Student: The target is a putative bacterial RNase H-like HicB family nuclease: MRKHKFKVILEQDENDGGYTVTVPALPGCITEGDTIQEALENAQEAIRGYLEALQIQGRPLPEKDIQLFYGEVEVSL

The starting binder is a nanobody: QVQLVESGGGLVQPGGSLRLSCAASGFAFSKKLMTWVRQAPGKGPEWIATILRNGRKYYDDSTKGRFTISRDNAKNTLYLQMTSLKPEDTALYYCAKARYLFSPLGVVSIAYRGPGTQVTVSS

Computed backbone of the complex, before any changes:
Amino acid sequence: MRKHKFKVILEQDENDGGYTVTVPALPGCITEGDTIQEALENAQEAIRGYLEALQIQGRPLPEKDIQLFYGEVEVSL
Amino acid sequence: QVQLVESGGGLVQPGGSLRLSCAASGFAFSKKLMTWVRQAPGKGPEWIATILRNGRKYYDDSTKGRFTISRDNAKNTLYLQMTSLKPEDTALYYCAKARYLFSPLGVVSIAYRGPGTQVTVSS
């Protein structure tokens, strides 16, 4: 079985220091973790489950990850 | 030990409202994805709504705009405010601790769930 990399976004929760994880290439794949390492481990499990659910539902698997860029823009109000 | 106890169900007329509550204990409630699922007789489980640890909310399309999920972390309590209830909303409603959510697929992975509270909508 081939291994695939998926980009993940970890959003740190301001009050409790934990992370909410989303997966740009897998819309609506959401999990969490108390540490970065736990969040990444949970994301791996969630990604595998998402791909399995797509297969069970007869939906196509993504062929490639999504390209992401982070930028800053300044706005005057 | 993880415990989830739902309450607030009952008989209500079409167009009515109910607020379900779920008391949680035995885990770090504020740090978990919490979800509502329902099951009508003769049907499989149906995901309704999930609230993330950061407060973001996701809803199944069938109840979007009518149901609101919320949480009170100080009280370890999950809520489902239901309005404009219809006979097809009749079901056993479960509170659950989720592992992950696949919202466009309507799939939620459940770690633990409670015994449920019955909601019956009939004229």

How does it sit on the target?

Tutor: Every structure and binding outcome here is computed rather than measured. Numbering is sequential along each chain, not by an antibody scheme.

In the binder's CDR3 loop, L101 and S103 pair their backbones with target I30 and G28, while Y100, F102 and L105 rest against a target helix. In CDR2, L52 and Y58 cover target I30, and R53 meets acidic target residues D13, D16, E32 and D34. In CDR1, L33 touches target E32. This design is the current lead until a variant outranks it.

Student: The first step is L101I. The leucine lies against target I30. Where does the variant land relative to the current lead?

Tutor: On par, by prediction, so the lead stays. Isoleucine keeps the contact and backbone bond with target I30, as suits a similar-sized hydrophobic residue, though binder R53 loses its salt bridge to target D13.

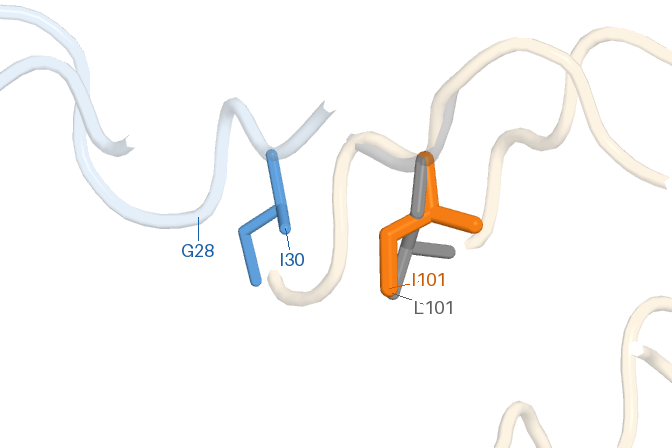
L101I near target G28 and I30, with the old side chain gray, the new one orange and target residues blue. Each close-up shows one of several predicted models, with close polar atoms joined by dashes; the discussion ignores those that don't recur across predictions.

Student: R53Y replaces the arginine bridging to the target's acidic patch. Is binding tighter or looser?

Tutor: It is predicted to be looser. The variant cannot be placed reliably, so its contacts are unknown, but losing a positive charge beside those acids is a plausible cost.

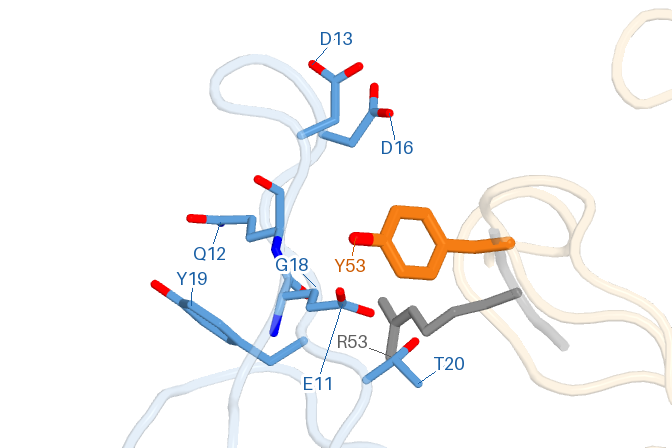
R53Y with target residues including D13, D16 and G18.

Student: Describe how S103H compares. The serine shares a backbone hydrogen bond with target G28.

Tutor: It is modelled to bind about as well, and serine stays. Histidine keeps that bond, which probably depends little on the side chain.

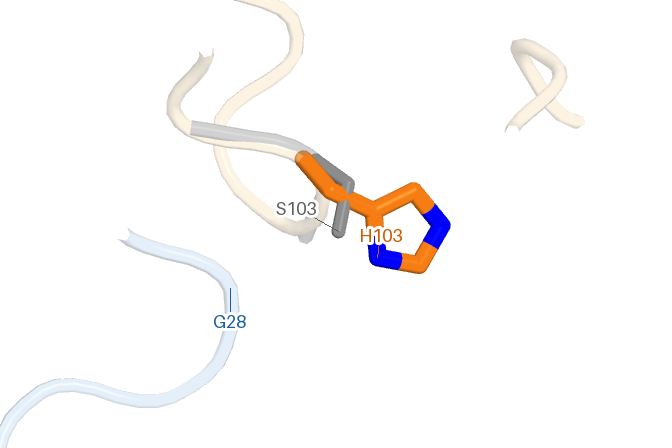
S103H beside target G28.

Student: R53I and F102R come together. R53 meets the acidic patch, and F102 touches target C29, A46, G49, Y50 and A53. Where does the pair land?

Tutor: Below the lead in the predictions, with no trustworthy placement. Removing charge from an acidic site and adding it to a largely nonpolar one could both hurt, but this step cannot separate them.

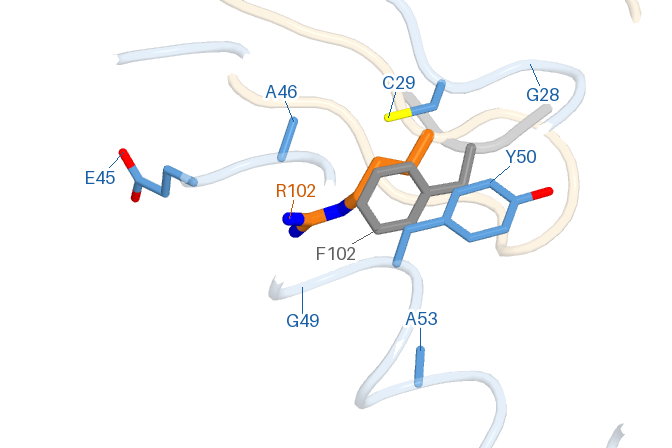
F102R with target residues including C29, A46, G49 and Y50.

Student: Next are R99K and V107I. R99 makes a backbone hydrogen bond to target T31, and V107 grazes target Q57. Tighter or looser?

Tutor: Tighter, as computed, and both substitutions enter the current lead. K99 keeps the bond, touches target N42 and forms a salt bridge with target E45. I107 brushes target A53 and Q57. The bridge is an appealing explanation, but neither substitution is tested alone.

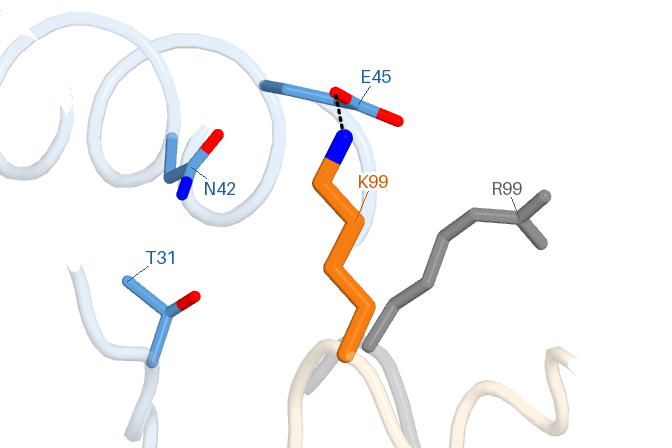
R99K with target T31, N42 and E45.

Student: How does Y100F compare? The tyrosine rests on target T31, E45 and A46.

Tutor: Predicted binding is about the same, so tyrosine remains. Phenylalanine keeps those contacts and adds target N42, suggesting the hydroxyl is dispensable.

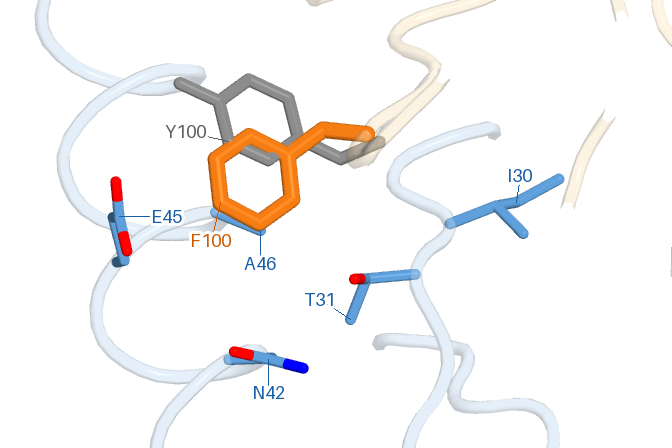
Y100F with target I30, T31, N42, E45 and A46.

Student: Where does Y100L land, replacing that same tyrosine?

Tutor: Below the lead, by prediction. Leucine touches target N42, E45 and A46 but not T31. Binder F102 also loses target C29, and binder P104 loses target P27 and G28. An aromatic ring here may help seat the rest of the loop.

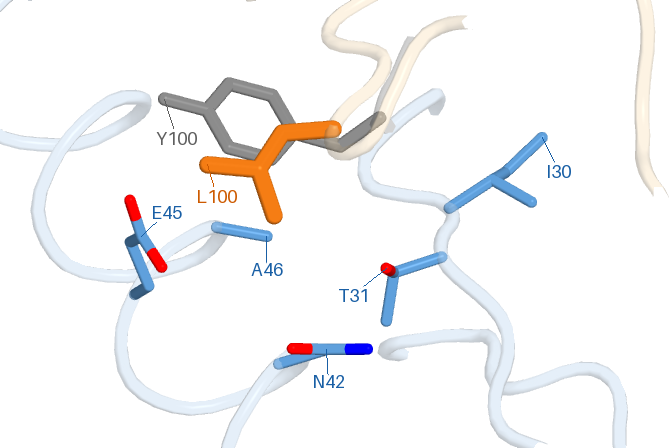
Y100L with target I30, T31, N42, E45 and A46.

Student: N54H changes a CDR2 residue that only skims target E11, D13 and T20. Does it tighten or loosen binding?

Tutor: It is expected to loosen it. There is no dependable structure to explain why, though the larger ring may fit poorly.

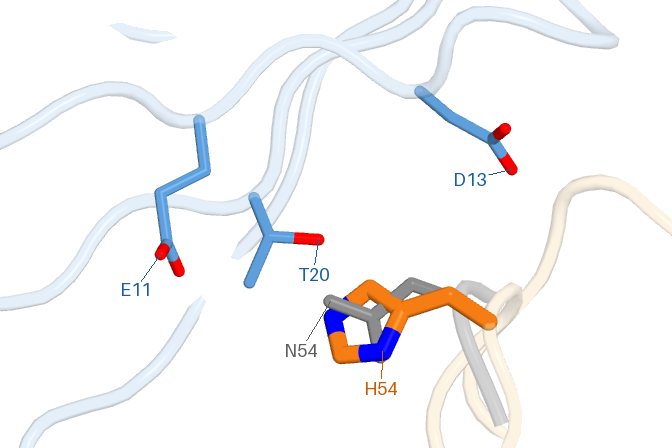
N54H with target E11, D13 and T20.

Student: Describe L33M, in CDR1, where the leucine leans on target E32.

Tutor: It is predicted to bind more tightly and becomes the current lead. M33 makes a backbone hydrogen bond to target E32, as leucine does in the starting design. Binder K32 gains a salt bridge to target D34, while binder R53 loses those to target D16 and E32. Flexible methionine may let CDR1 settle better, but the contacts are mixed.

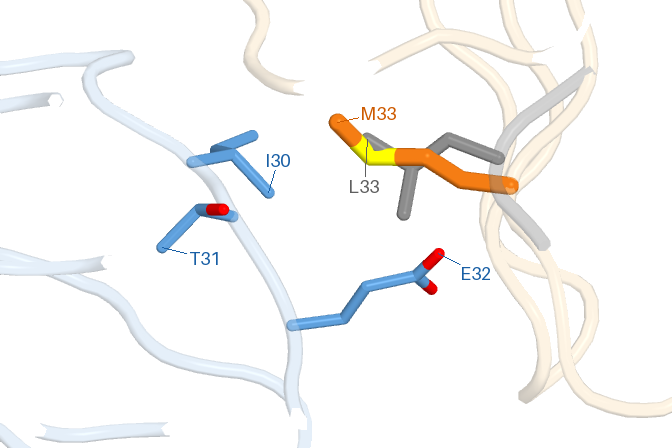
L33M with target I30, T31 and E32.

Student: Y58T replaces a CDR2 tyrosine lying against target I30. Where does it land?

Tutor: Below the lead, as modelled. Threonine makes no lasting target contact, probably because it is too short to reach.

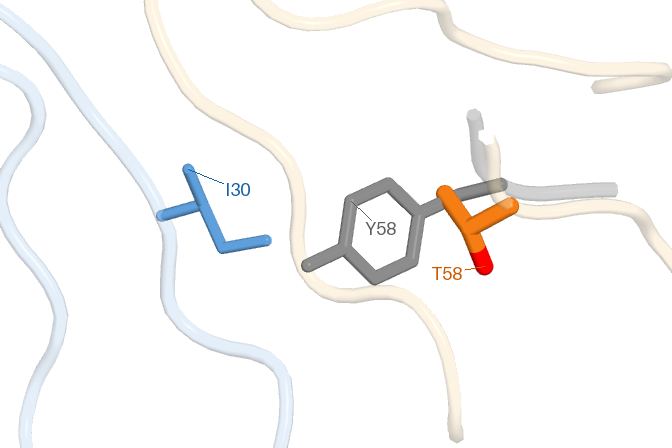
Y58T with target I30.

Student: K32H and Y58L change the lysine bridging to target D34 and that tyrosine on target I30. Tighter or looser?

Tutor: Looser, the prediction says. H32 loses the bridge and only grazes target E32. L58 still reaches target I30, but binder L101 no longer rests against it. Either substitution could be responsible.

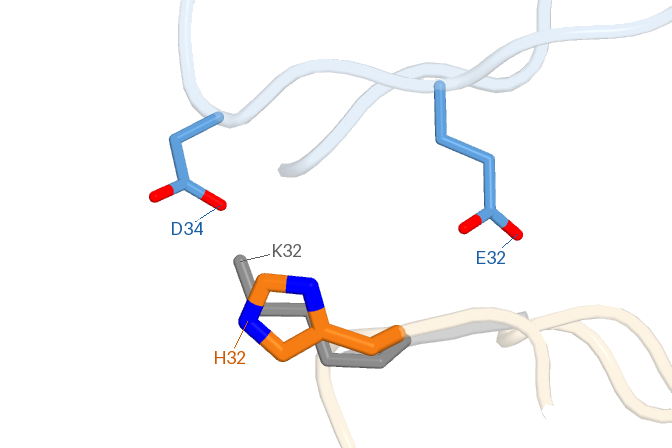
K32H with target E32 and D34.

Student: How does F102N compare? The ring sits among target C29, A46, G49 and Y50.

Tutor: Its computed binding is weaker. Asparagine touches target C29 and Y50 and hydrogen-bonds to the backbone of target A46, but that apparently cannot replace a broad nonpolar face against the helix.

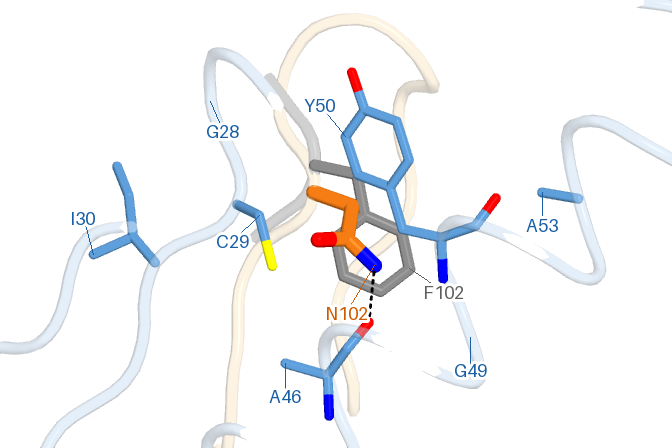
F102N with target residues including C29, A46, G49 and Y50.

Student: Where does L101F land? The leucine has both side-chain contact and a backbone bond with target I30.

Tutor: Below the lead, by prediction. Phenylalanine keeps both, while binder L105 loses target R59 and binder R53 regains its bridge to target D16. The extra bulk may shift the loop, though the contacts give no clear cause.

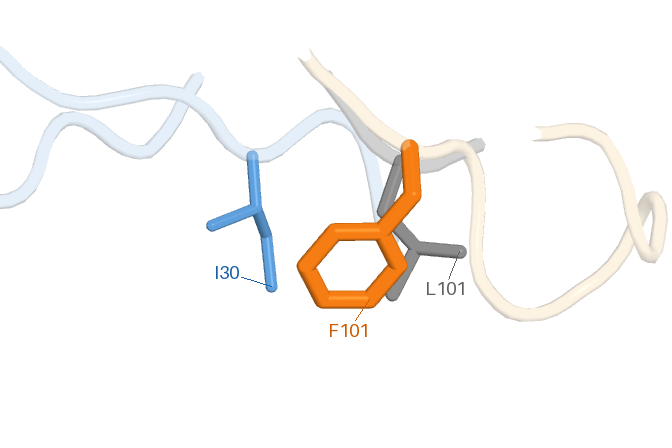
L101F with target I30.

Student: K31R alters a CDR1 lysine touching target D16. Is that tighter or looser?

Tutor: Neither; it is expected to bind about as well, and lysine stays. Arginine offers the same charge and the same contact.

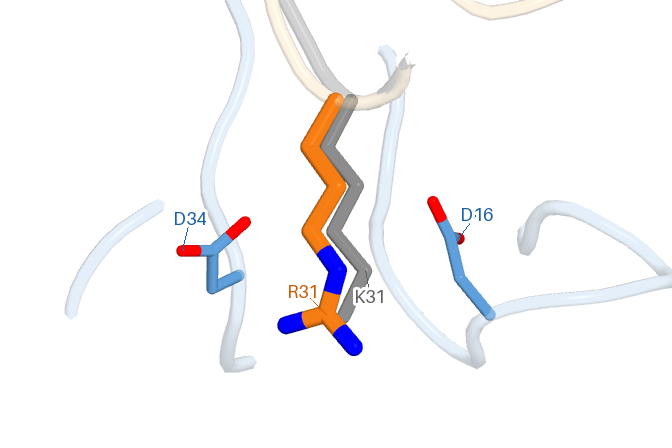
K31R with target D16 and D34.

Student: Describe M33Q. The methionine has that backbone hydrogen bond to target E32.

Tutor: It is predicted to bind far more weakly. Glutamine keeps the bond and lies against target E32, so the contacts do not explain the drop. Alongside leucine and methionine, it suggests this position prefers a nonpolar side chain.

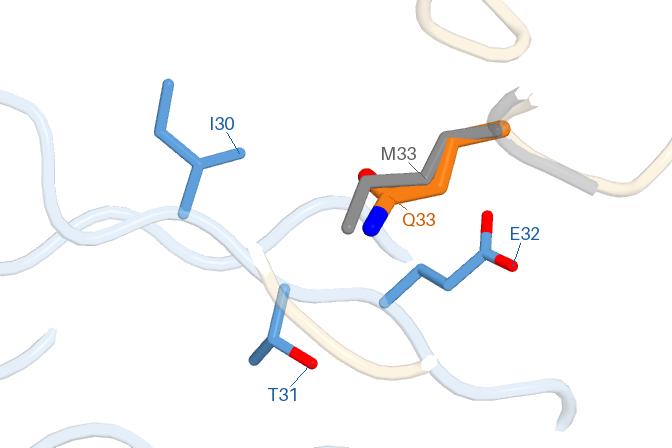
M33Q with target I30, T31 and E32.

Student: F102Q replaces the ring among target C29, A46, G49 and Y50. Where does it land?

Tutor: Far below the lead, as computed. Glutamine bonds to the backbone of target A46 and touches target Y50, but loses the other contacts. Binder K32 also loses its bridge to target D34. Again, a polar amide seems a poor match for this surface.

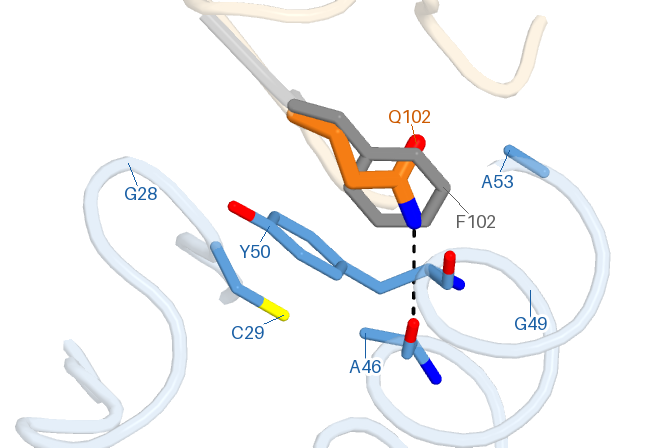
F102Q with target residues including C29, A46, G49 and Y50.

Student: P104E changes the CDR3 proline resting on target P27 and G28. Tighter or looser?

Tutor: Far tighter, by prediction, making it the current lead. Glutamate touches the same target loop residues, and binder R53 regains its bridge to target D16. That bridge also appears in poorer variants, so the contacts do not account for the gain. Perhaps removing proline's backbone constraint lets CDR3 fit better.

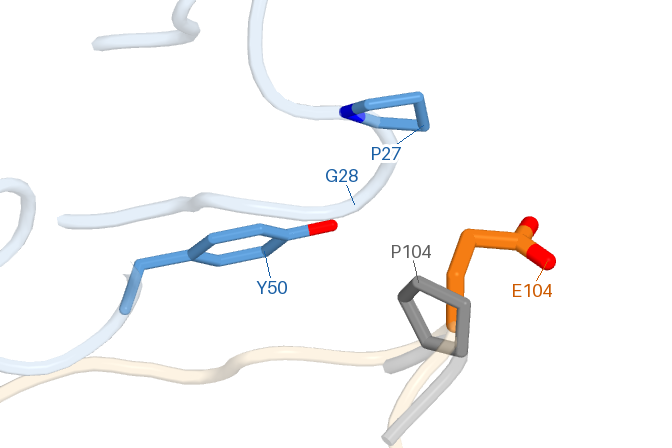
P104E with target P27, G28 and Y50.

Student: How does L101W compare, replacing the leucine paired with target I30?

Tutor: Its modelled binding is far weaker. Tryptophan keeps the bond and contact, but binder Y58 loses touch with target I30 while binder M33 gains it. The large ring probably crowds its neighbours.

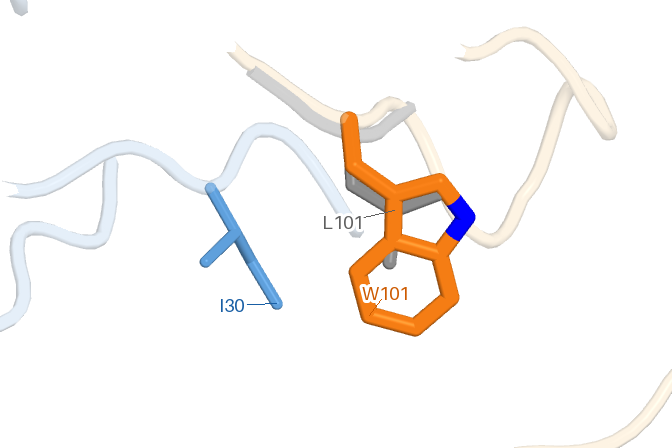
L101W with target I30.

Student: Now L101F comes with I107L. L101 lies on target I30, and I107 brushes target A53 and Q57. Where does the pair land?

Tutor: On par in the predictions, so neither is kept. Both positions retain their contacts, though binder L52 loses target I30. L101F alone ranks worse on the earlier lead, so I107L or the presence of binder E104 may explain the difference.

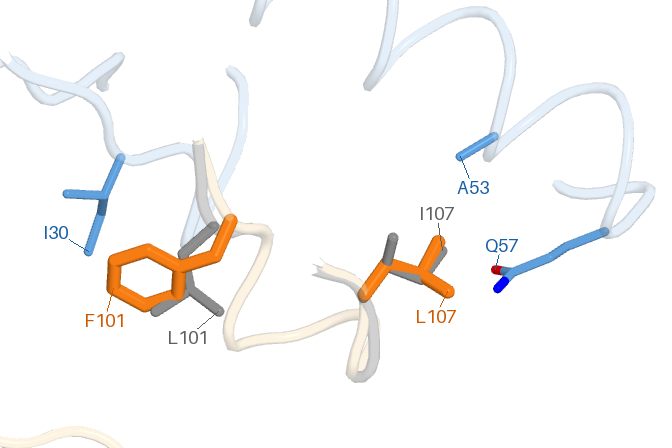
L101F and I107L with target I30, A53 and Q57.

Student: Which design is best overall?

Tutor: The one carrying L33M, R99K, P104E and V107I. It is predicted to bind far better than the start, with a confidently modelled interface: QVQLVESGGGLVQPGGSLRLSCAASGFAFSKKMMTWVRQAPGKGPEWIATILRNGRKYYDDSTKGRFTISRDNAKNTLYLQMTSLKPEDTALYYCAKAKYLFSELGIVSIAYRGPGTQVTVSS

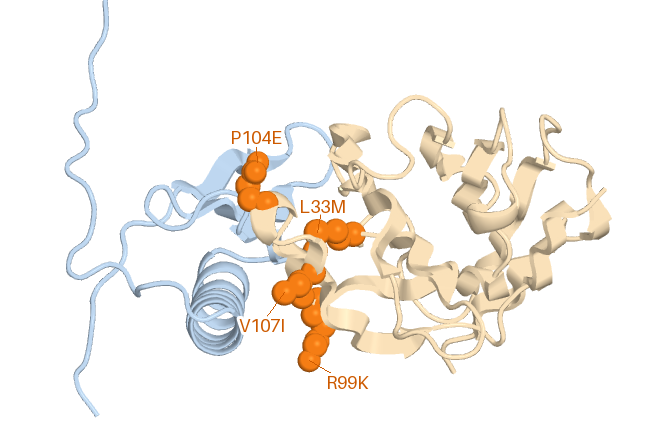
The final complex, with the target pale blue, the binder pale orange and side chains differing from the start as orange spheres.

Student: What does this target want from a binder?

Tutor: The predictions favor a CDR3 whose backbone bonds to target G28, I30 and T31, with an aromatic residue at binder position 100 and phenylalanine at 102 against the helix. Binder L105 extends that nonpolar contact, though it is never varied. Around target I30, they favor leucine or isoleucine at binder 101 and tyrosine at 58.

They also favor methionine at binder 33, glutamate over proline at 104, and positive charges facing the target's acids: binder K32 and R53 near target D34, and binder K99 near target E45, although K99 is only assessed together with I107. Binder positions 31 and 103 tolerate the substitutions tried.

They disfavor polar amides at binder 33 or 102, tryptophan at 101, leucine at 100, threonine at 58, histidine at 54 and loss of the charge at 53.